Designing a minibinder for the S23 ribosomal protein of Mesotoga

A phenylalanine sits just beyond a lysine-rich loop in the target, the S23 ribosomal protein from Mesotoga. The sequence used here may be one domain of that protein.

Target: MGKSFAKDVYELTSFFPSDEKFGLVAQLRRAAVSVVSNIAEGAGKKHKKDFDHFLYLARGSLNETVAQLEISFEFGYMNRDRLDHIEMKAESINKML

The starting minibinder has 63 residues, forming two helices joined by an acidic loop: MSEKTKKLKKELLKLKNELDDAIEKAEEKLNDSDDDDDNKEIAKSMIKVLKDIADTLKKLINA

Predicted starting complex, target first:
Amino acid sequence: MGKSFAKDVYELTSFFPSDEKFGLVAQLRRAAVSVVSNIAEGAGKKHKKDFDHFLYLARGSLNETVAQLEISFEFGYMNRDRLDHIEMKAESINKML
Amino acid sequence: MSEKTKKLKKELLKLKNELDDAIEKAEEKLNDSDDDDDNKEIAKSMIKVLKDIADTLKKLINA
Repeated sequence: MGKSFAKDVYELTSFFPSDEKFGLVAQLRRAAVSVVSNIAEGAGKKHKKDFDHFLYLARGSLNETVAQLEISFEFGYMNRDRLDHIEMKAESINKML
Repeated sequence: MSEKTKKLKKELLKLKNELDDAIEKAEEKLNDSDDDDDNKEIAKSMIKVLKDIADTLKKLINA
């Protein structure tokens, strides 16, 4: 559901200058780094409740990362089989939480 | 190779390197943790997705 909305937004903005490819890379970078930052911060905590909190934040960032990756691949940069594999792993993680 | 393609590959390489470094740091913190096995497995699964993304970036850079 959120994936289709993000795709629609990026397609509408594709009428703007050609730098949108670089903007998508920057957004992907920030989202992916946020996943790692939240995991590292949670792993530094001594209490399970604190780690749970940071894992929920990391999940949000992971979903954003996958959405940005989907948009990048719909512009023709990668094959669908790799994207589907990544999406299946992300969905499995969402079910664990 | 066009200048736009060369610039895009350079930005993708920068992203891959940052992701590789961040993954390594997260794995070190996770390995040092005395945490709940369930939370560790969830974090490891997230790291595996990030590693798949890094591998995808590598293949894109080399295409």

All structures and binding outcomes here are computed, and none comes from an experiment. Each design makes substitutions in the template, meaning the best design so far, and is compared with it. The first template is the starting binder, which has no reliable pose on the target.

What do L8->I/L50->Y, one in each binder helix, do? Result: The design is a poorer predicted binder. One substitution moves a branch closer to the backbone and the other adds a large aromatic ring. With no dependable pose before or after, neither can be singled out.

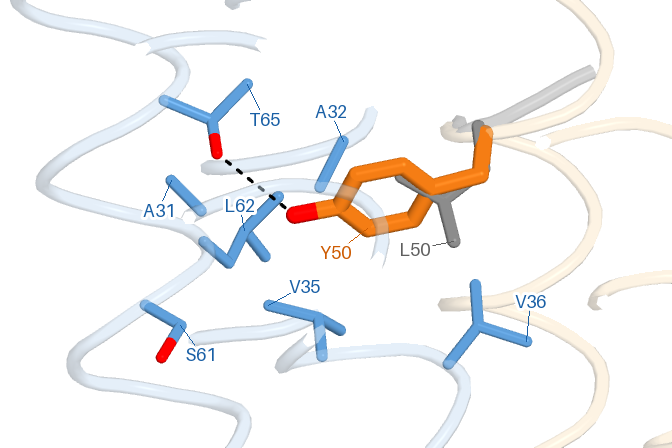
Binder L50->Y is shown with target A32, V35, V36 and L62, with the old side chain gray, the new one orange and the target's residues blue. Dashes in these pictures mark polar contacts in a single prediction; a bond that most other predictions lack is treated as absent in the text.

How does L50->V fare by itself in the second helix? Result: Predicted binding is about the same. Valine keeps the position hydrophobic while making it smaller, but the placement remains uncertain and the template is retained.

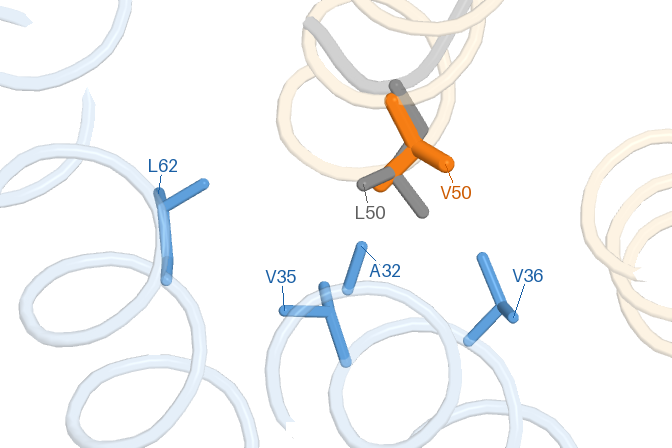
Binder L50->V is shown with target A32, V35, V36 and L62.

What follows from D55->K, a charge reversal in the second helix? Result: The modelled interface deteriorates. Neither version docks convincingly, so the loss cannot be tied to a particular charge pair.

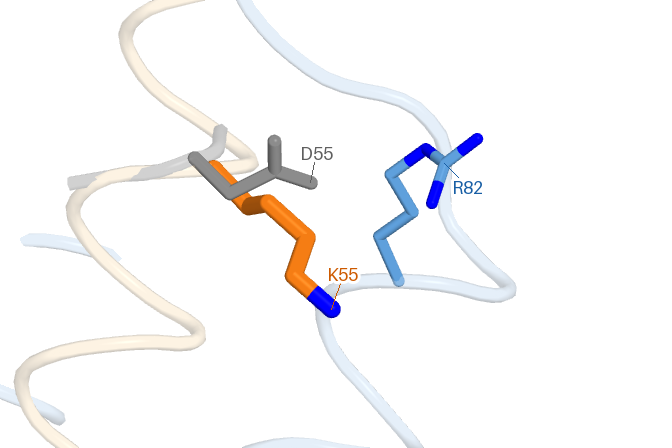
Binder D55->K is shown with target R82.

What is the effect of I53->Q in the same helix? Result: This gives a poorer predicted binder. Trading a branched hydrocarbon for a polar amide may weaken a hydrophobic face, although there is no settled pose to confirm it.

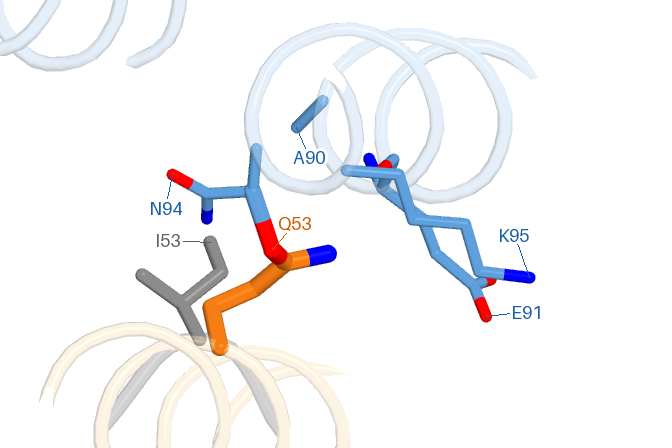
Binder I53->Q is shown with target A90, E91, N94 and K95, the old binder laid onto the new pose.

And the neighboring D52->I? Result: The modelled interface deteriorates. Isoleucine removes a negative charge and the side chain's capacity for hydrogen bonds, but any partners it loses are unknown while the pose is unresolved.

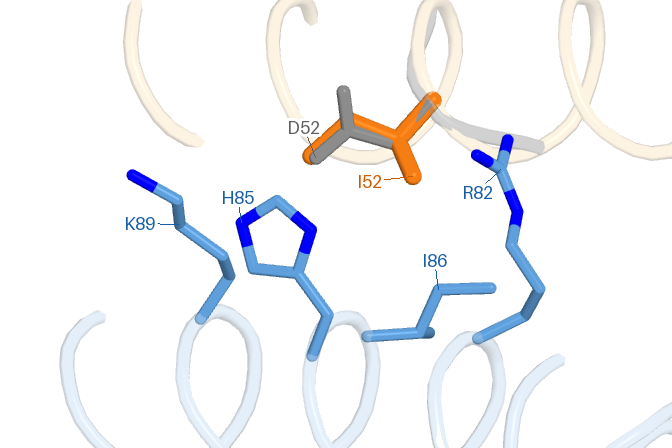
Binder D52->I is shown with target R82, H85, I86 and K89.

How does K4->R/D36->S, in the first helix and the loop, compare? Result: The pair makes a poorer predicted binder. The helix keeps its positive charge and the loop loses a negative one. No trustworthy contacts are available to separate their effects.

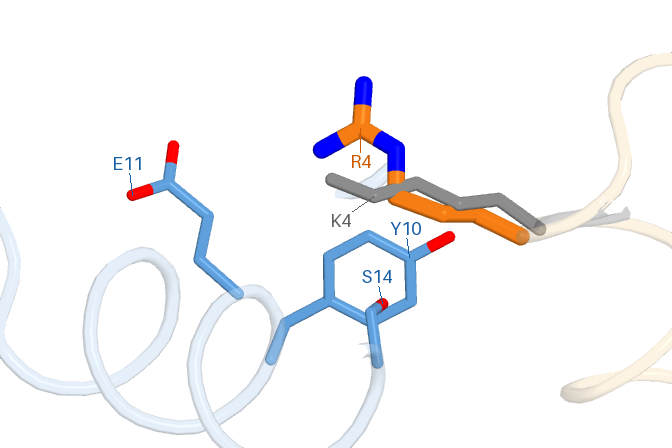
Binder K4->R is shown with target Y10, E11 and S14, the old binder laid onto the new pose.

What happens with L19->Q/A43->L, in the binder's first and second helices? Result: The modelled interface deteriorates. Hydrophobic bulk leaves one helix and joins the other, and the binder still has no clear placement that would explain the outcome.

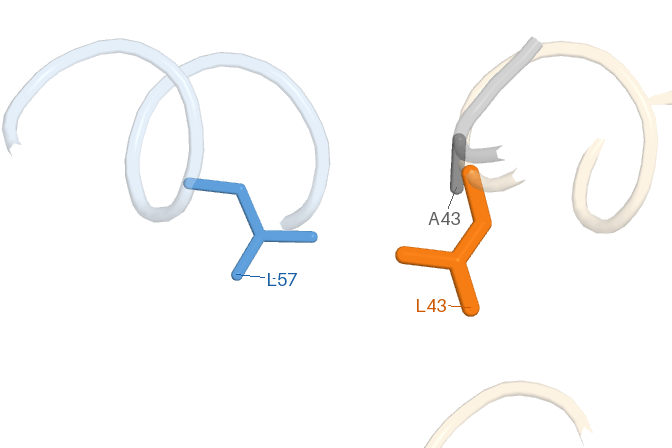
Binder A43->L is shown with target L57, the old binder laid onto the new pose.

What does D35->H do in the binder's loop? Result: The modelled interface improves, and this design becomes the template. A credible pose appears, with binder H35 hydrogen bonding to the backbone of target G42 and K45 and resting against target A43 and F51. Histidine probably suits this spot because its ring can both donate hydrogen bonds and cover nonpolar surface, which aspartate does poorly.

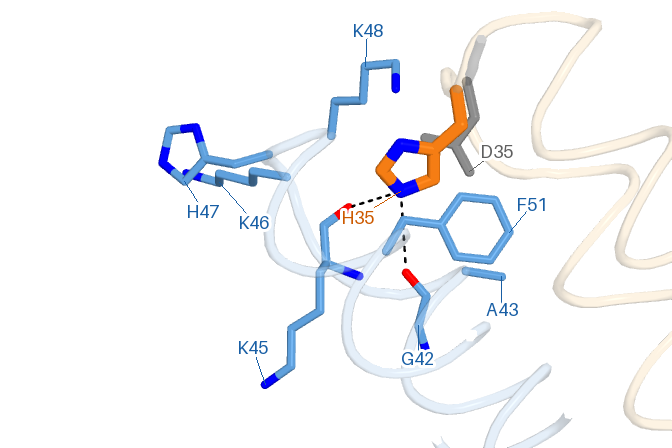
Binder D35->H is shown with target G42, A43, K45 and F51.

How does K48->S in the binder's second helix fare? Result: It is a better predicted binder and is carried forward. The old lysine only grazes target K89, whereas serine forms a hydrogen bond with it. A small neutral hydroxyl plausibly suits this basic neighbor better than another positive charge does.

Binder D52 also gains a hydrogen bond to target H85, and binder K59 comes to lie against target R82. In exchange, binder K4 and L19 lose their packing on target S18 and A32, respectively, and binder H35 gives up its bond to target G42.

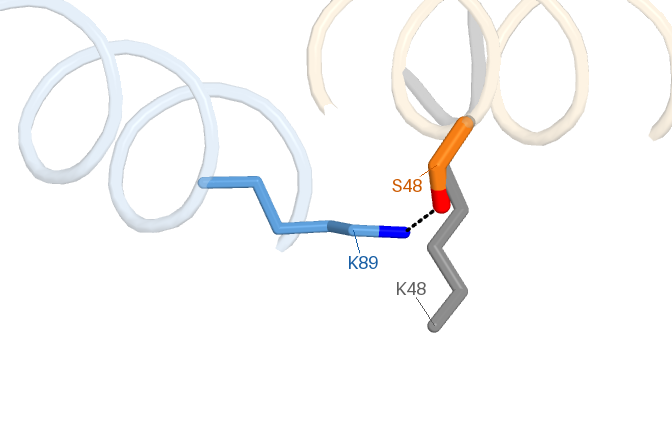
Binder K48->S is shown with target K89.

What comes of K4->E/L15->D, both in the first helix? Result: The modelled interface improves greatly, and both substitutions enter the template. Binder K4 brushes target S18 and F22, while E4 has no lasting contact. Binder L15 lies against target L28 and R29, while D15 keeps only R29. An acid beside that arginine is a reasonable match, though no salt bridge is seen.

Contacts shift along the helix. Binder L12 now packs against target F22, and binder L19 against target A32 and V33. Binder K7 and E11 leave target F22, and binder L8 leaves target Y77. Better seating of the helix may explain the gain, but neither substitution can be credited alone.

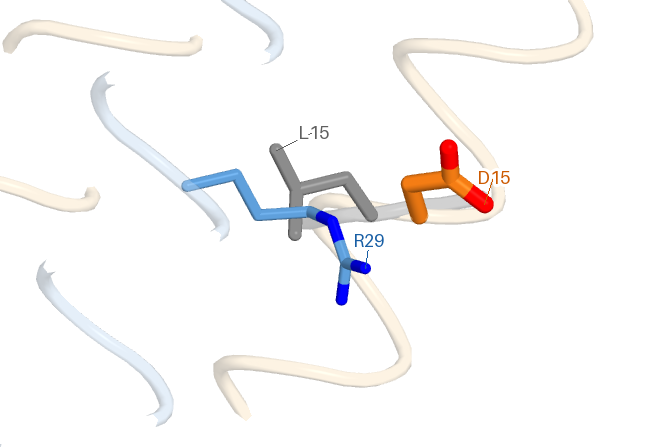
Binder L15->D is shown with target R29, the old binder laid onto the new pose.

What does I23->E do farther along the first helix? Result: The modelled interface is about as good as before, and the template stays. Both side chains only skim target V36, which may be why a charge is tolerated. Elsewhere, binder E18 takes over from D15 in packing against target R29, among other small exchanges.

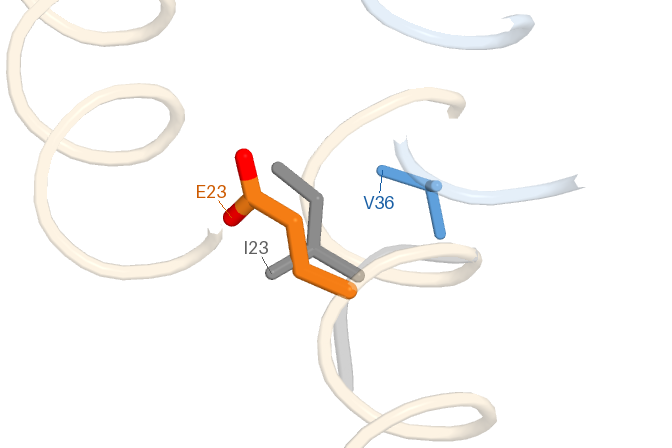
Binder I23->E is shown with target V36.

How does S45->A in the binder's second helix compare? Result: It is an equivalent predicted binder and is not kept. Serine and alanine both sit against target I93, suggesting that the hydroxyl is dispensable. Added contacts from binder D36 to target K48 and from binder E41 to target M96 bring no clear advantage.

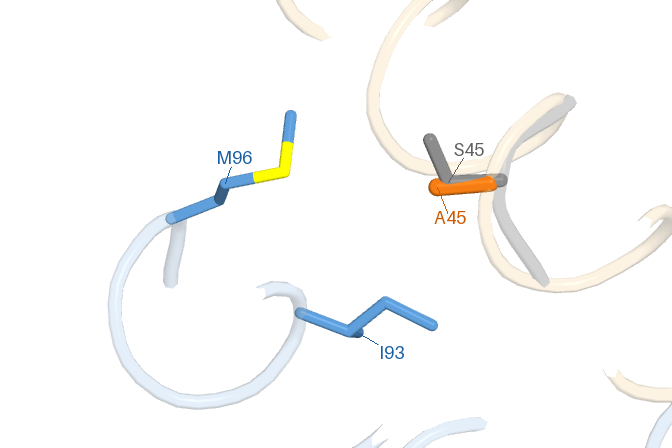
Binder S45->A is shown with target I93 and M96.

What about L30->I, near the end of the first helix? Result: Predicted binding holds steady, as does the template. Leucine packs against target A43 and F51, whereas isoleucine meets target I39, so one nonpolar contact may stand in for another. Binder K29 and H35 lose the template's hydrogen bonds to the backbone of target A40 and G42, respectively, while binder A22 gains contact with target V36.

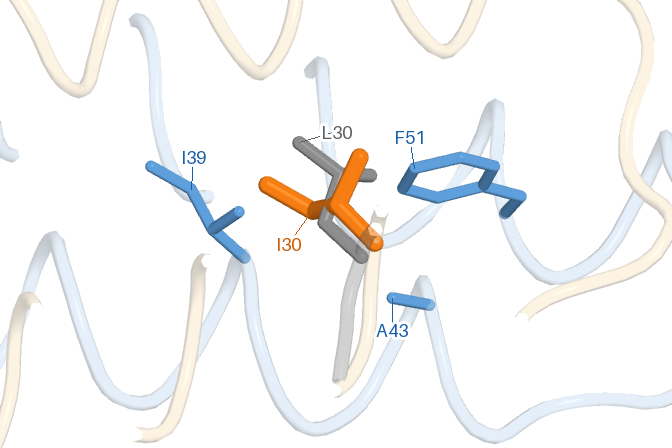
Binder L30->I is shown with target I39, A43 and F51.

What is the effect of H35->K in the loop? Result: The modelled interface deteriorates, so histidine stays. Lysine preserves the packing on target A43 and F51 and the bond to the backbone of target K45, but lacks the bond to target G42. Other designs lose that bond without an overall cost, so it is an incomplete explanation. A compact ring may fit better than a flexible positive chain beside the target's lysine-rich loop.

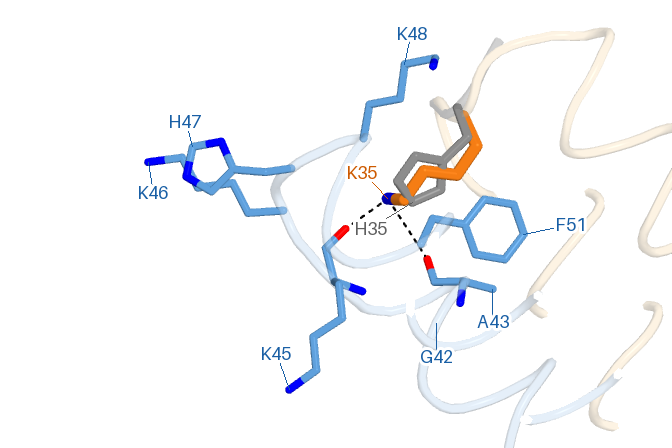
Binder H35->K is shown with target G42, A43, K45 and F51.

How does L30->V fare in the first helix? Result: The design is a comparable predicted binder and is set aside. The shorter valine gives up leucine's packing on target A43 and F51 and only just reaches target I39 and A43. Binder H35 swaps its backbone partner from target G42 to A43, and binder K29 loses its bond to target A40. Position 30 appears to accept several aliphatic shapes.

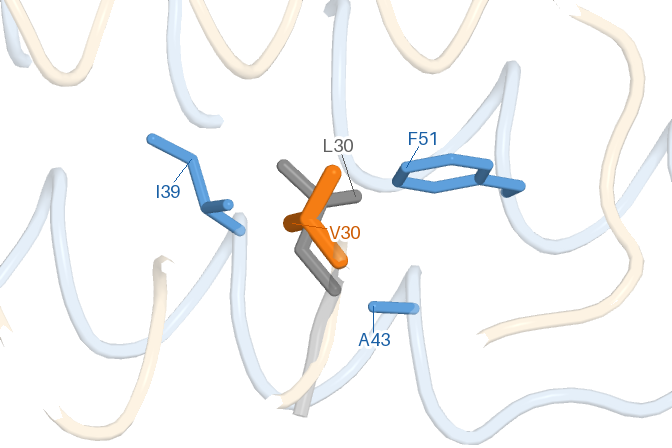
Binder L30->V is shown with target I39, A43 and F51.

What does K9->R do early in the first helix? Result: The modelled interface stays level, leaving the template in place. Lysine has only a glancing contact with target F22, and arginine has no persistent partner, so the position seems peripheral. Binder A26 gains contact with target A40, to no evident benefit.

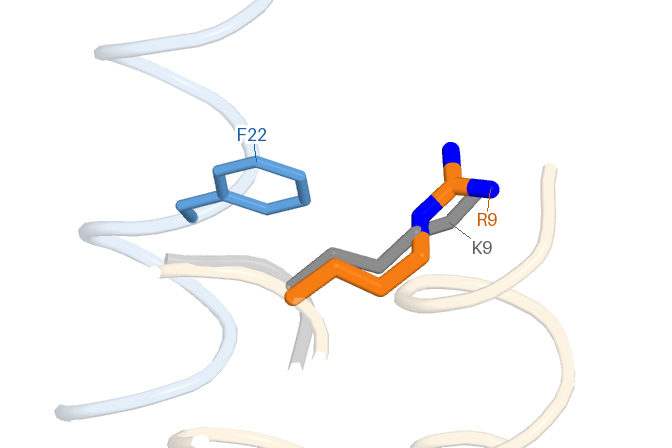
Binder K9->R is shown with target F22.

And I23->V in that helix? Result: There is no appreciable change in predicted binding, and isoleucine stays. Valine grazes target V36 just as isoleucine and glutamate do. Binder T5 gains a hydrogen bond to target D19 and binder I47 loses its packing on target I39, among shifts that appear to balance out.

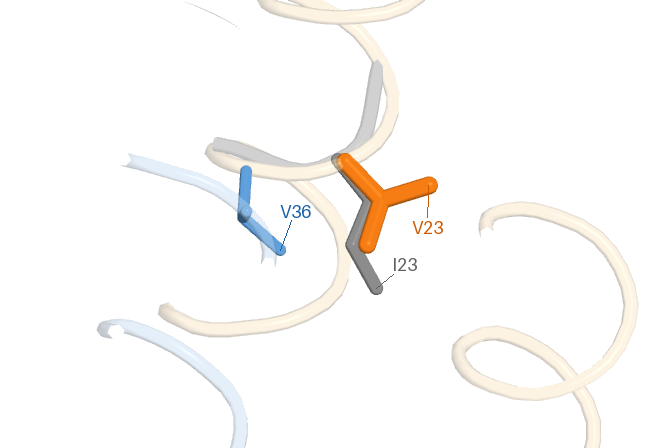
Binder I23->V is shown with target V36.

What follows from K59->A, late in the second helix? Result: The modelled interface is essentially unchanged in quality, and the substitution is not adopted. Lysine packs against target R82 but brings like charges together. Alanine removes the repulsion along with most of the contact, and the two effects may cancel.

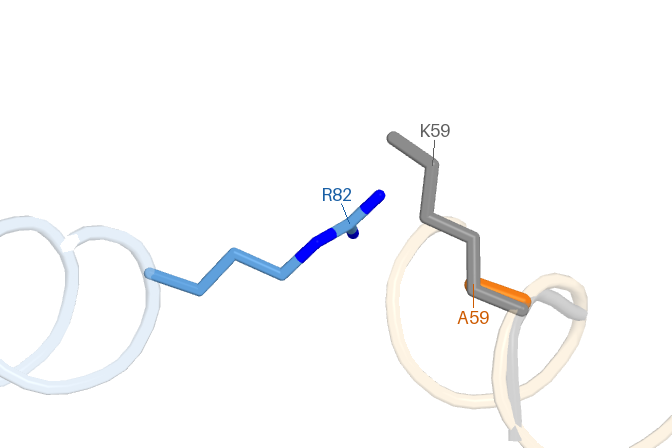
Binder K59->A is shown with target R82.

What happens with L19->R in the middle of the first helix? Result: This is a far poorer predicted binder, and leucine stays. Leucine covers target A32 and V33, while arginine loses that packing and places its positive charge near target R29. Binder L8 and L12 leave target F22, L12 also leaves target V25, and binder K9 and L12 meet target V33 instead. Lost hydrophobic contact and charge repulsion probably combine to displace the helix.

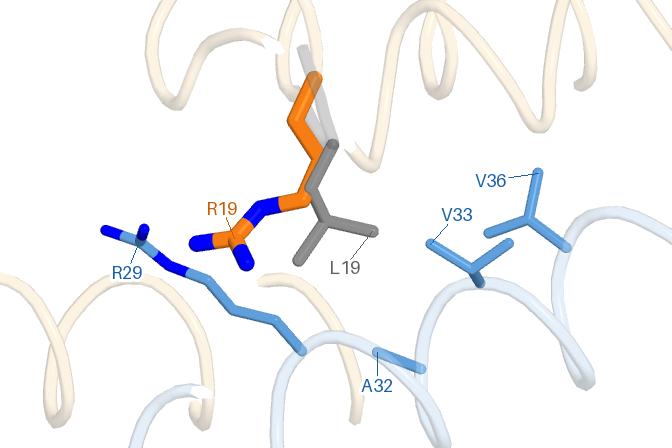
Binder L19->R is shown with target R29, A32, V33 and V36.

The best design overall carries K4->E/L15->D/D35->H/K48->S. It is a far better predicted binder than the start and has a well-defined modelled interface.

Final sequence: MSEETKKLKKELLKDKNELDDAIEKAEEKLNDSDHDDDNKEIAKSMISVLKDIADTLKKLINA

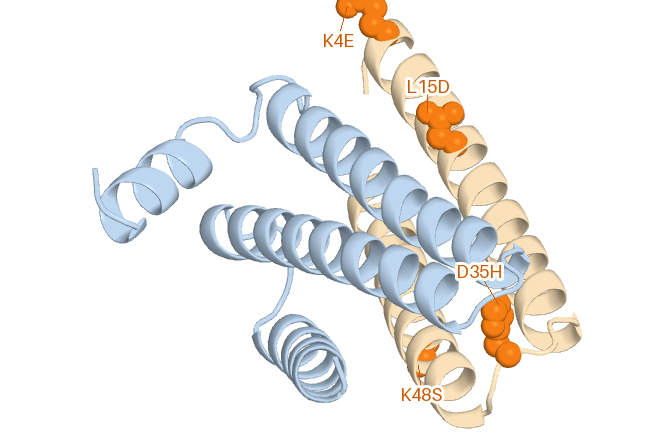
The whole final complex is shown with the target pale blue, the binder pale orange and the side chains that differ from the start as orange spheres.

For this target, the predictions favor two helices that present hydrophobic side chains, with polar partners at the edges. On the first helix, binder L8 and L12 cover target F22, and binder L19 covers target A32 and V33. Acids at binder positions 4 and 15 are favored as a pair, with D15 beside target R29. In the loop, histidine at binder position 35 is preferred to aspartate or lysine, lying against target F51 while bonding to the nearby backbone. Binder D36 forms a salt bridge with target K48.

On the second helix, binder M46 packs among target I39, L55, A58, R59 and I93. Binder L50 meets target A32, V35 and V36, binder I53 meets target T65, L69 and I86, and binder L57, L60 and I61 gather around target V25. Most of these roles are read from the final model and are not tested individually in that pose. The target's basic edge is matched by small polar or acidic residues: binder S48 bonds to target K89, binder D52 to target H85 and K89, and binder T56 to target R82.

Binder positions 9, 23, 30, 45 and 59 tolerate the substitutions tried without a clear gain. The predictions argue most strongly against arginine at binder position 19, and also against lysine at 35 or 48. They disfavor isoleucine at 52, glutamine at 53 and lysine at 55 as well, though those comparisons lack a reliable pose.